Biochemist: The target is a HypC/HybG/HupF family hydrogenase formation chaperone from an Acidimicrobiaceae bacterium: MCVSVLAKVLEVDGPVAWVDIAGQRRGYNALLFPEVTLGDRVLVHAGMVIQILDDNEAEEVEAAIKELQDIDKTWGQIDPVLESE

The starting binder is a nanobody: QVQLQESGGGLVQAGGSLRLSCAASEHLPSNYVDGWFRQAPGKEREFVAAIFLIDGITYYADSVKGRFTISRDNAKRTQYLQMSSLKPEDTAVYYCAAIPTELDDDDRKPYAYWGQGTQVTVSS

Here is the predicted structure of the unmutated complex.
Amino acid sequence: MCVSVLAKVLEVDGPVAWVDIAGQRRGYNALLFPEVTLGDRVLVHAGMVIQILDDNEAEEVEAAIKELQDIDKTWGQIDPVLESE
Amino acid sequence: QVQLQESGGGLVQAGGSLRLSCAASEHLPSNYVDGWFRQAPGKEREFVAAIFLIDGITYYADSVKGRFTISRDNAKRTQYLQMSSLKPEDTAVYYCAAIPTELDDDDRKPYAYWGQGTQVTVSS
Repeated sequence: MCVSVLAKVLEVDGPVAWVDIAGQRRGYNALLFPEVTLGDRVLVHAGMVIQILDDNEAEEVEAAIKELQDIDKTWGQIDPVLESE
Repeated sequence: QVQLQESGGGLVQAGGSLRLSCAASEHLPSNYVDGWFRQAPGKEREFVAAIFLIDGITYYADSVKGRFTISRDNAKRTQYLQMSSLKPEDTAVYYCAAIPTELDDDDRKPYAYWGQGTQVTVSS
């Protein structure tokens, strides 16, 4: 089972990308993608940035998250799981 | 101090295959990621593939997805990059790396270990 998190880059500080995840600021290791920059949308796994998404990819991921959240709200259960497998 | 040693590079015709190996001098903690990067002349170093030691999950750059496979033999402290369907644009120096997933505030140690690089040349 694989869980990836969609995030938006707010700031880059050396090897750390500071991101917004659902309104919360978190710092993640960006050494796999040193080219990451402010405003990029990224996927995170196990504390690391593992992909920089283009606009289409990011919109697709955001739509999938919203679909899962709607299912979860309807059924009143379990946190949404991002597709990353 | 961990040292990484690549091997397996060389000259290969387009459409061919090559397997790179990267051996570590010591075991790495499970919170490390093994990876491959490449750098063509006049270009920035770019990510190729990674395998997370903690769960074995792999990630690939879009340009190599479906053609390259990263794997690891923990007993031998060795990671491998199997390259298939090679194209001339895959020509580069390939570097293996071992990268901690967590960064601490201590700047006294390198964040990552890097190999010296091995040349891969794909002729048309």

Where do they meet?

Structural biologist: Binder CDR2 covers target H45, A46, M48 and I50, CDR3 runs past target N29, and framework F37 and F47 rest on target L32. Numbering is sequential along each chain, not an antibody scheme. The structures are computed, so every effect on binding is a prediction, not a measurement.

Biochemist: What does the first replacement, V33F, do?

Structural biologist: The variant is predicted to bind more weakly. The CDR1 valine touches target M48, and with phenylalanine no reliable binding arrangement emerges, perhaps because the ring is too bulky. The starting design remains the incumbent, our best so far.

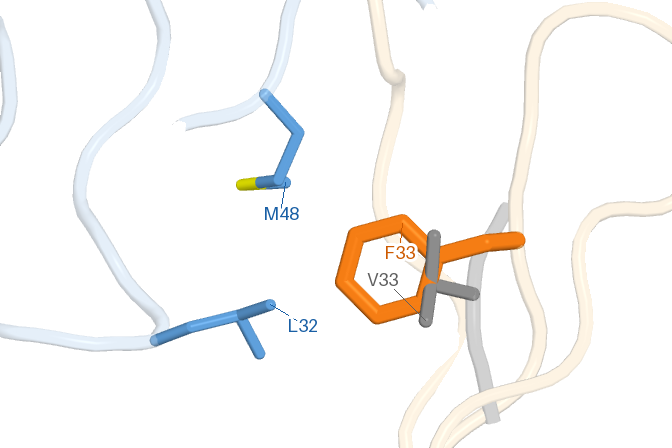
V33F is shown near target L32 and M48, with the old side chain gray, the new one orange and target residues blue. These views use one predicted model apiece and draw its polar contacts as dashes; the text counts only contacts that most of the models share.

Biochemist: And E102G, in CDR3?

Structural biologist: It is predicted to bind more tightly and becomes the incumbent. Glutamate only grazes target N29, whereas glycine makes a backbone hydrogen bond to it. Binder L103 trades target P15 for V16 and G27, suggesting that glycine's flexibility lets the loop settle differently.

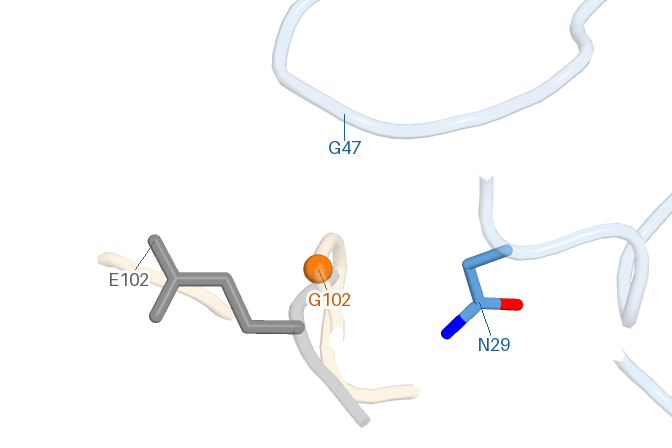
E102G is shown with target N29 and G47.

Biochemist: How does F52I fare?

Structural biologist: Weaker binding is predicted, so F52 stays. This CDR2 ring spans target H45, A46, M48 and I50. The smaller isoleucine keeps H45 and A46 but misses the hydrophobic M48 and I50, which probably explains the loss.

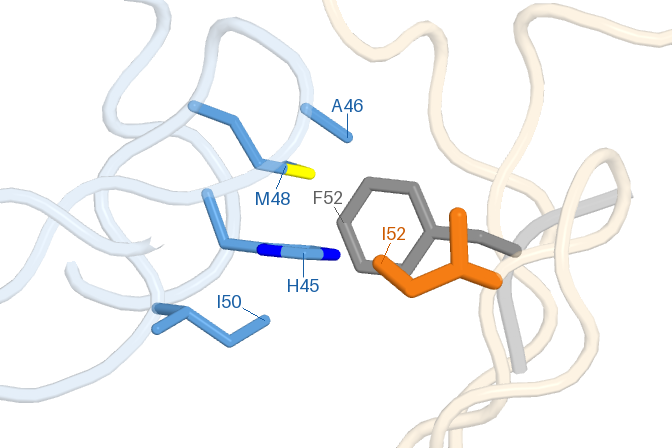
F52I appears beside target H45, A46, M48 and I50.

Biochemist: What about A50M/D55Y/G102L?

Structural biologist: That design is predicted to bind much more weakly and is dropped. In the incumbent, A50 touches target L32, while D55 and G102 hydrogen-bond to target H45 and N29, respectively. All three side chains grow, but the variant cannot be placed confidently, leaving the cause unresolved.

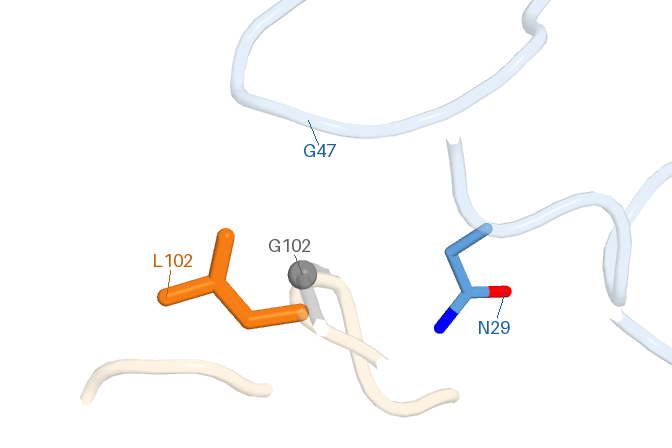
G102L is shown near target N29 and G47, with the variant laid onto the earlier design's pose.

Biochemist: The next step is Y59F/Y111I.

Structural biologist: The pair is predicted to bind more tightly, and both carry forward. CDR2 position 59 loses its hydroxyl and a hydrogen bond to target S4, but its ring stays against target H45 and I50. Binder I57 also gains contact with that histidine. CDR3 position 111 just brushes target L31 either way. Neither replacement can be credited alone.

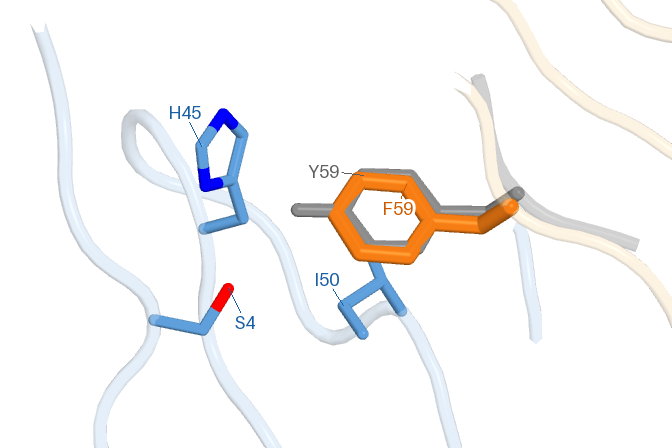
Y59F is drawn with target S4, H45 and I50.

Biochemist: What happens with V33W/D55V/L103Y?

Structural biologist: Predicted binding is much weaker, and the incumbent stands. The original residues touch target M48, hydrogen-bond to target H45, and lie against target V16, G27 and N29, respectively. Crowding or the missing carboxylate could matter, but there is no dependable model of the new contacts.

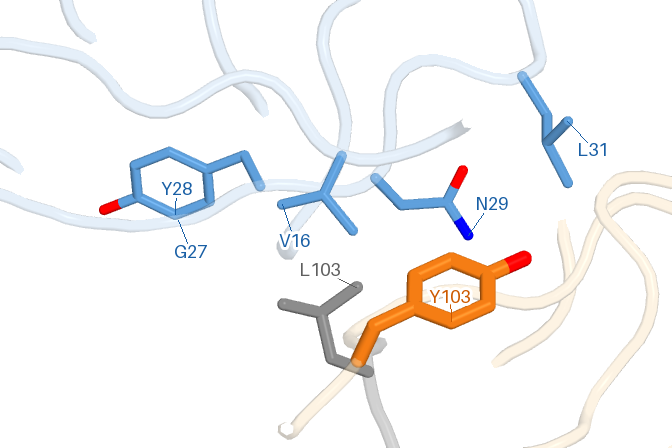
L103Y is overlaid on the earlier design's pose, near target V16, G27, Y28, N29 and L31.

Biochemist: And P100N/R108G/K109Y, all in CDR3?

Structural biologist: This combination is predicted to bind more tightly and takes over as incumbent. Position 100 keeps its backbone hydrogen bond to target N29, position 109 still rests on target P15, and G108 now skims that proline. Such similar contacts do not explain the gain.

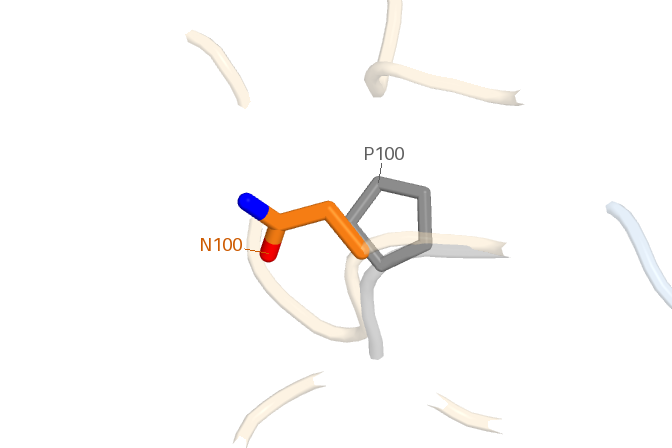
P100N is shown with no target residue close enough to draw.

Biochemist: What does D55S do alone?

Structural biologist: The nanobody is predicted to bind much more weakly, so D55 stays. The CDR2 aspartate hydrogen-bonds to target H45, while serine finds no steady contact. Binder I57 also leaves that histidine, and new contacts elsewhere do not compensate. The carboxylate's reach and charge probably suit the imidazole better than a short hydroxyl side chain does.

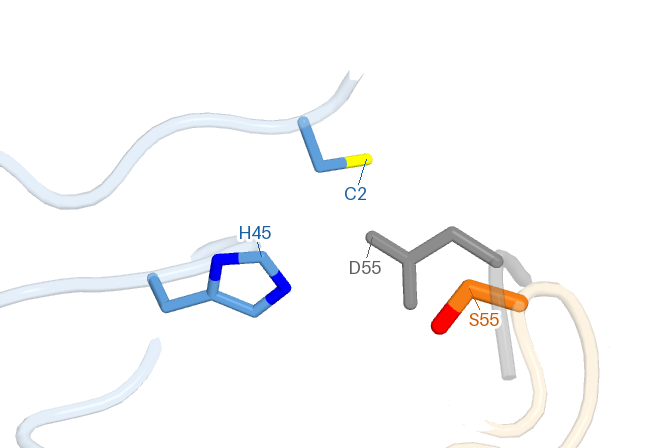
D55S appears with target C2 and H45.

Biochemist: How about I54V/F59L/N100Q?

Structural biologist: It is predicted to bind more weakly and is set aside. Leucine keeps target I50 but loses H45, and V54 gives up faint contacts with target C2 and A46. Q100 retains the backbone bond to target N29. Losing the ring is a plausible cause, though this step does not isolate it.

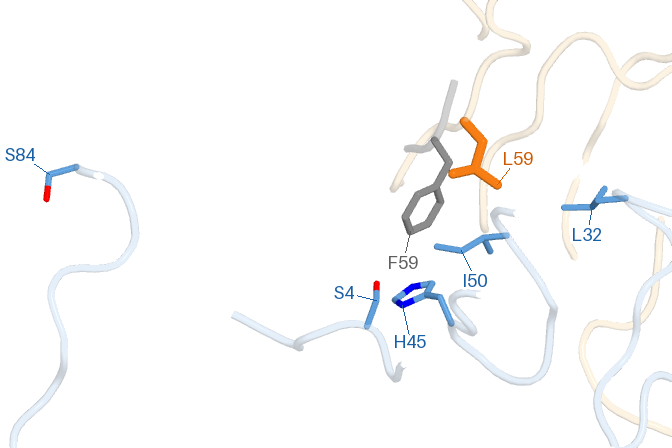
F59L is shown among target S4, L32, H45, I50 and S84.

Biochemist: Then F59Y/D105P/P110F/A112G?

Structural biologist: Much weaker binding is predicted, so none is kept. Y59 regains its bond to target S4, but CDR3 loses contacts. P110 touches target P15, N29 and L31, whereas F110 reaches only P15. G112 loses a glancing contact with target L31, and binder G102 loses its bond to target N29. Position 105 has no steady contact either way. Adding one proline and removing another may reshape the loop.

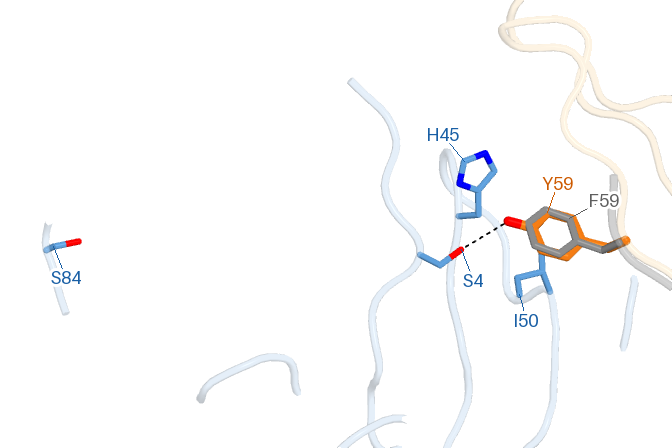
F59Y is drawn with target S4, H45, I50 and S84.

Biochemist: What comes of Y32F/G102E?

Structural biologist: Predicted binding is about the same, and the incumbent stays. CDR1 position 32 makes no lasting contact with either ring. E102 loses the backbone bond to target N29, while binder L103 picks up target Y28, possibly offsetting that.

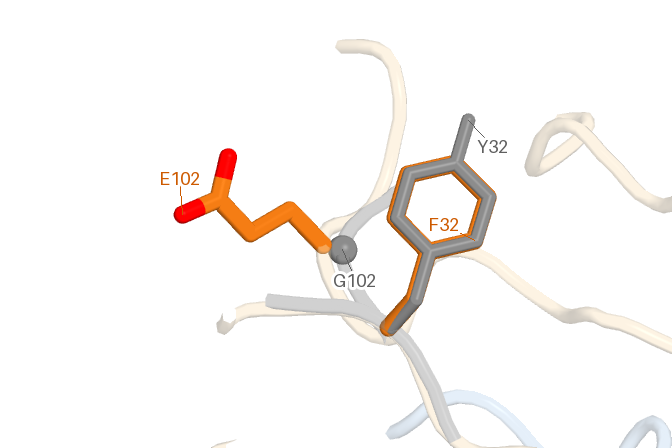
G102E and Y32F are shown with no target residue near enough to draw.

Biochemist: And F52Y/D55G/G102R?

Structural biologist: This variant is predicted to bind much more weakly and is discarded. Y52 hydrogen-bonds to the backbone of target H45 but leaves M48 and I50. G55 and R102 lose the bonds to target H45 and N29. Judging by D55S, removing the aspartate could account for much of this.

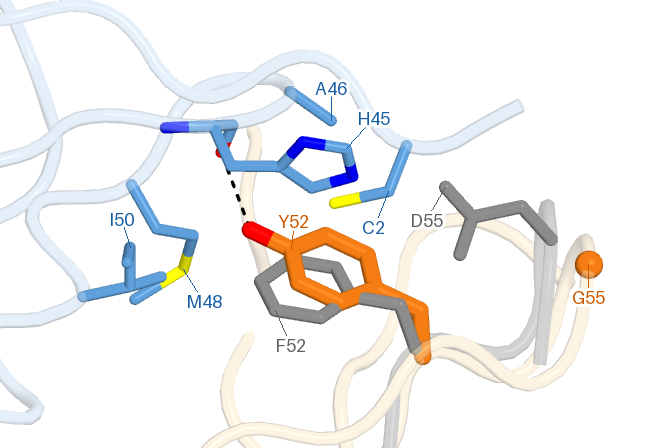
F52Y and D55G appear with target C2, H45, A46, M48 and I50.

Biochemist: Where does N31D/F59Y/G102E/Y109E land?

Structural biologist: It is predicted to bind more weakly than the incumbent, which stays. Position 31 still has no steady contact, Y59 bonds to target S4, E102 loses the bond to target N29, and E109 still touches target P15. Binder I57 leaves target H45. The added negative charge might hurt, but the contacts single out no cause.

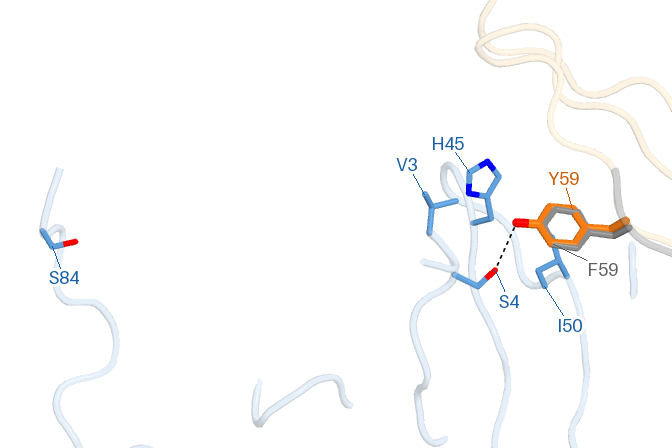
F59Y is shown beside target V3, S4, H45, I50 and S84.

Biochemist: What about F52M/L103V?

Structural biologist: The prediction is weaker binding, so neither carries forward. Methionine holds target H45, A46 and M48 but misses I50. V103 keeps target V16 and N29 and adds Y28. As with F52I, losing the broad ring may be costly, although valine could contribute.

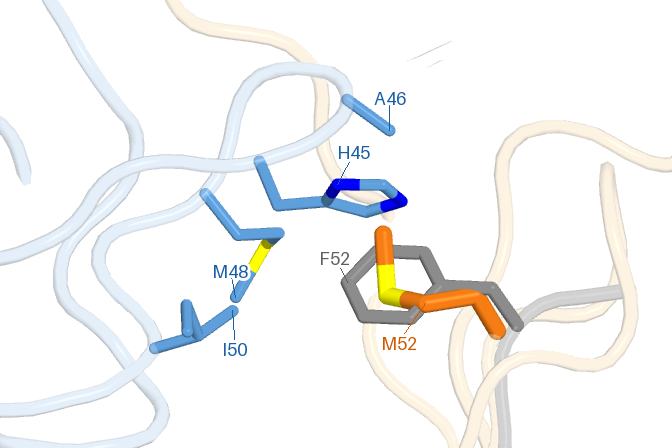
F52M is drawn against target H45, A46, M48 and I50.

Biochemist: And G102E by itself?

Structural biologist: It is predicted to bind about as tightly, and glycine is retained. The backbone bond to target N29 fades to a light touch, while binder L103 again gains target Y28. Glycine's earlier advantage apparently depends on the surrounding sequence, which has since changed.

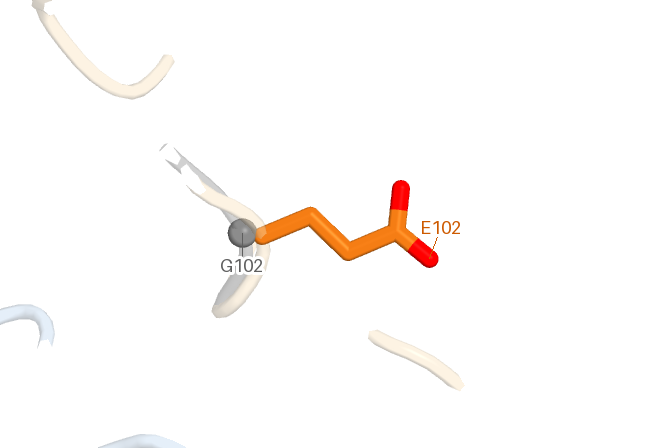
G102E is shown without target residues, none being close enough to draw.

Biochemist: What does S30D/V33A/I57S/D107T give?

Structural biologist: A design predicted to bind more tightly, and a new incumbent. In CDR2, S57 exchanges packing against target M1 and H45 for a hydrogen bond to that histidine. A33 scarcely reaches target M48, and positions 30 and 107 still lack steady contacts. Binder T101 gains a hydrogen bond to the backbone of target A46, and binder Y109 gains one to target D13. These polar contacts may help, but the four replacements cannot be separated.

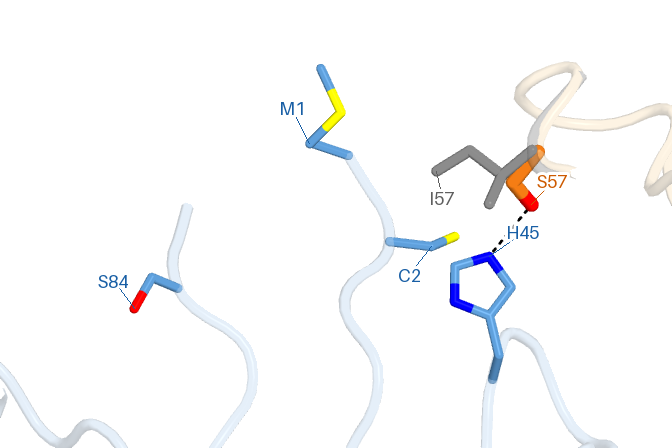
I57S appears with target M1, C2, H45 and S84.

Biochemist: Which design is best overall?

Structural biologist: That one, carrying S30D/V33A/I57S/Y59F/P100N/E102G/D107T/R108G/K109Y/Y111I. It is predicted to bind much more tightly than the start, with a confidently modeled interface. Its sequence is: QVQLQESGGGLVQAGGSLRLSCAASEHLPDNYADGWFRQAPGKEREFVAAIFLIDGSTFYADSVKGRFTISRDNAKRTQYLQMSSLKPEDTAVYYCAAINTGLDDDTGYPIAYWGQGTQVTVSS

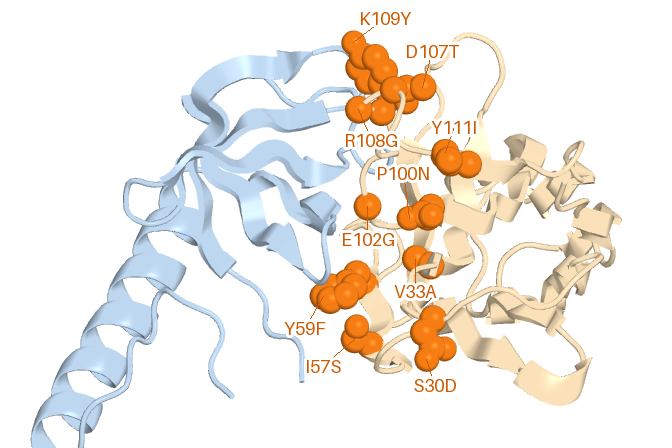
The whole final complex shows the target in pale blue and the binder in pale orange, with side chains that differ from the start as orange spheres.

Biochemist: So what does this target want from a binder?

Structural biologist: The predictions favor a CDR2 that surrounds target H45 with aromatic and polar partners. The clearest evidence is for aspartate at binder 55, bonding to the histidine, and phenylalanine at 52, extending to target M48 and I50. Binder F59 and S57 fit this pattern, though both arrive with other replacements. Framework F37 and F47 cover target L32, but no step tests them.

In CDR3, the favored design meets target N29 through backbone bonds at positions 100 and 102, with glycine or glutamate comparable at 102 when retested. Binder I99 and T101 cover target M48, while binder L103, Y109 and P110 supply largely nonpolar surface around target P15, V16 and L31.

The predictions argue against replacing binder D55 or F52 and against a bulky aromatic at 33. With less certainty, they also discourage losing the ring at 59 or disturbing the loop around P110.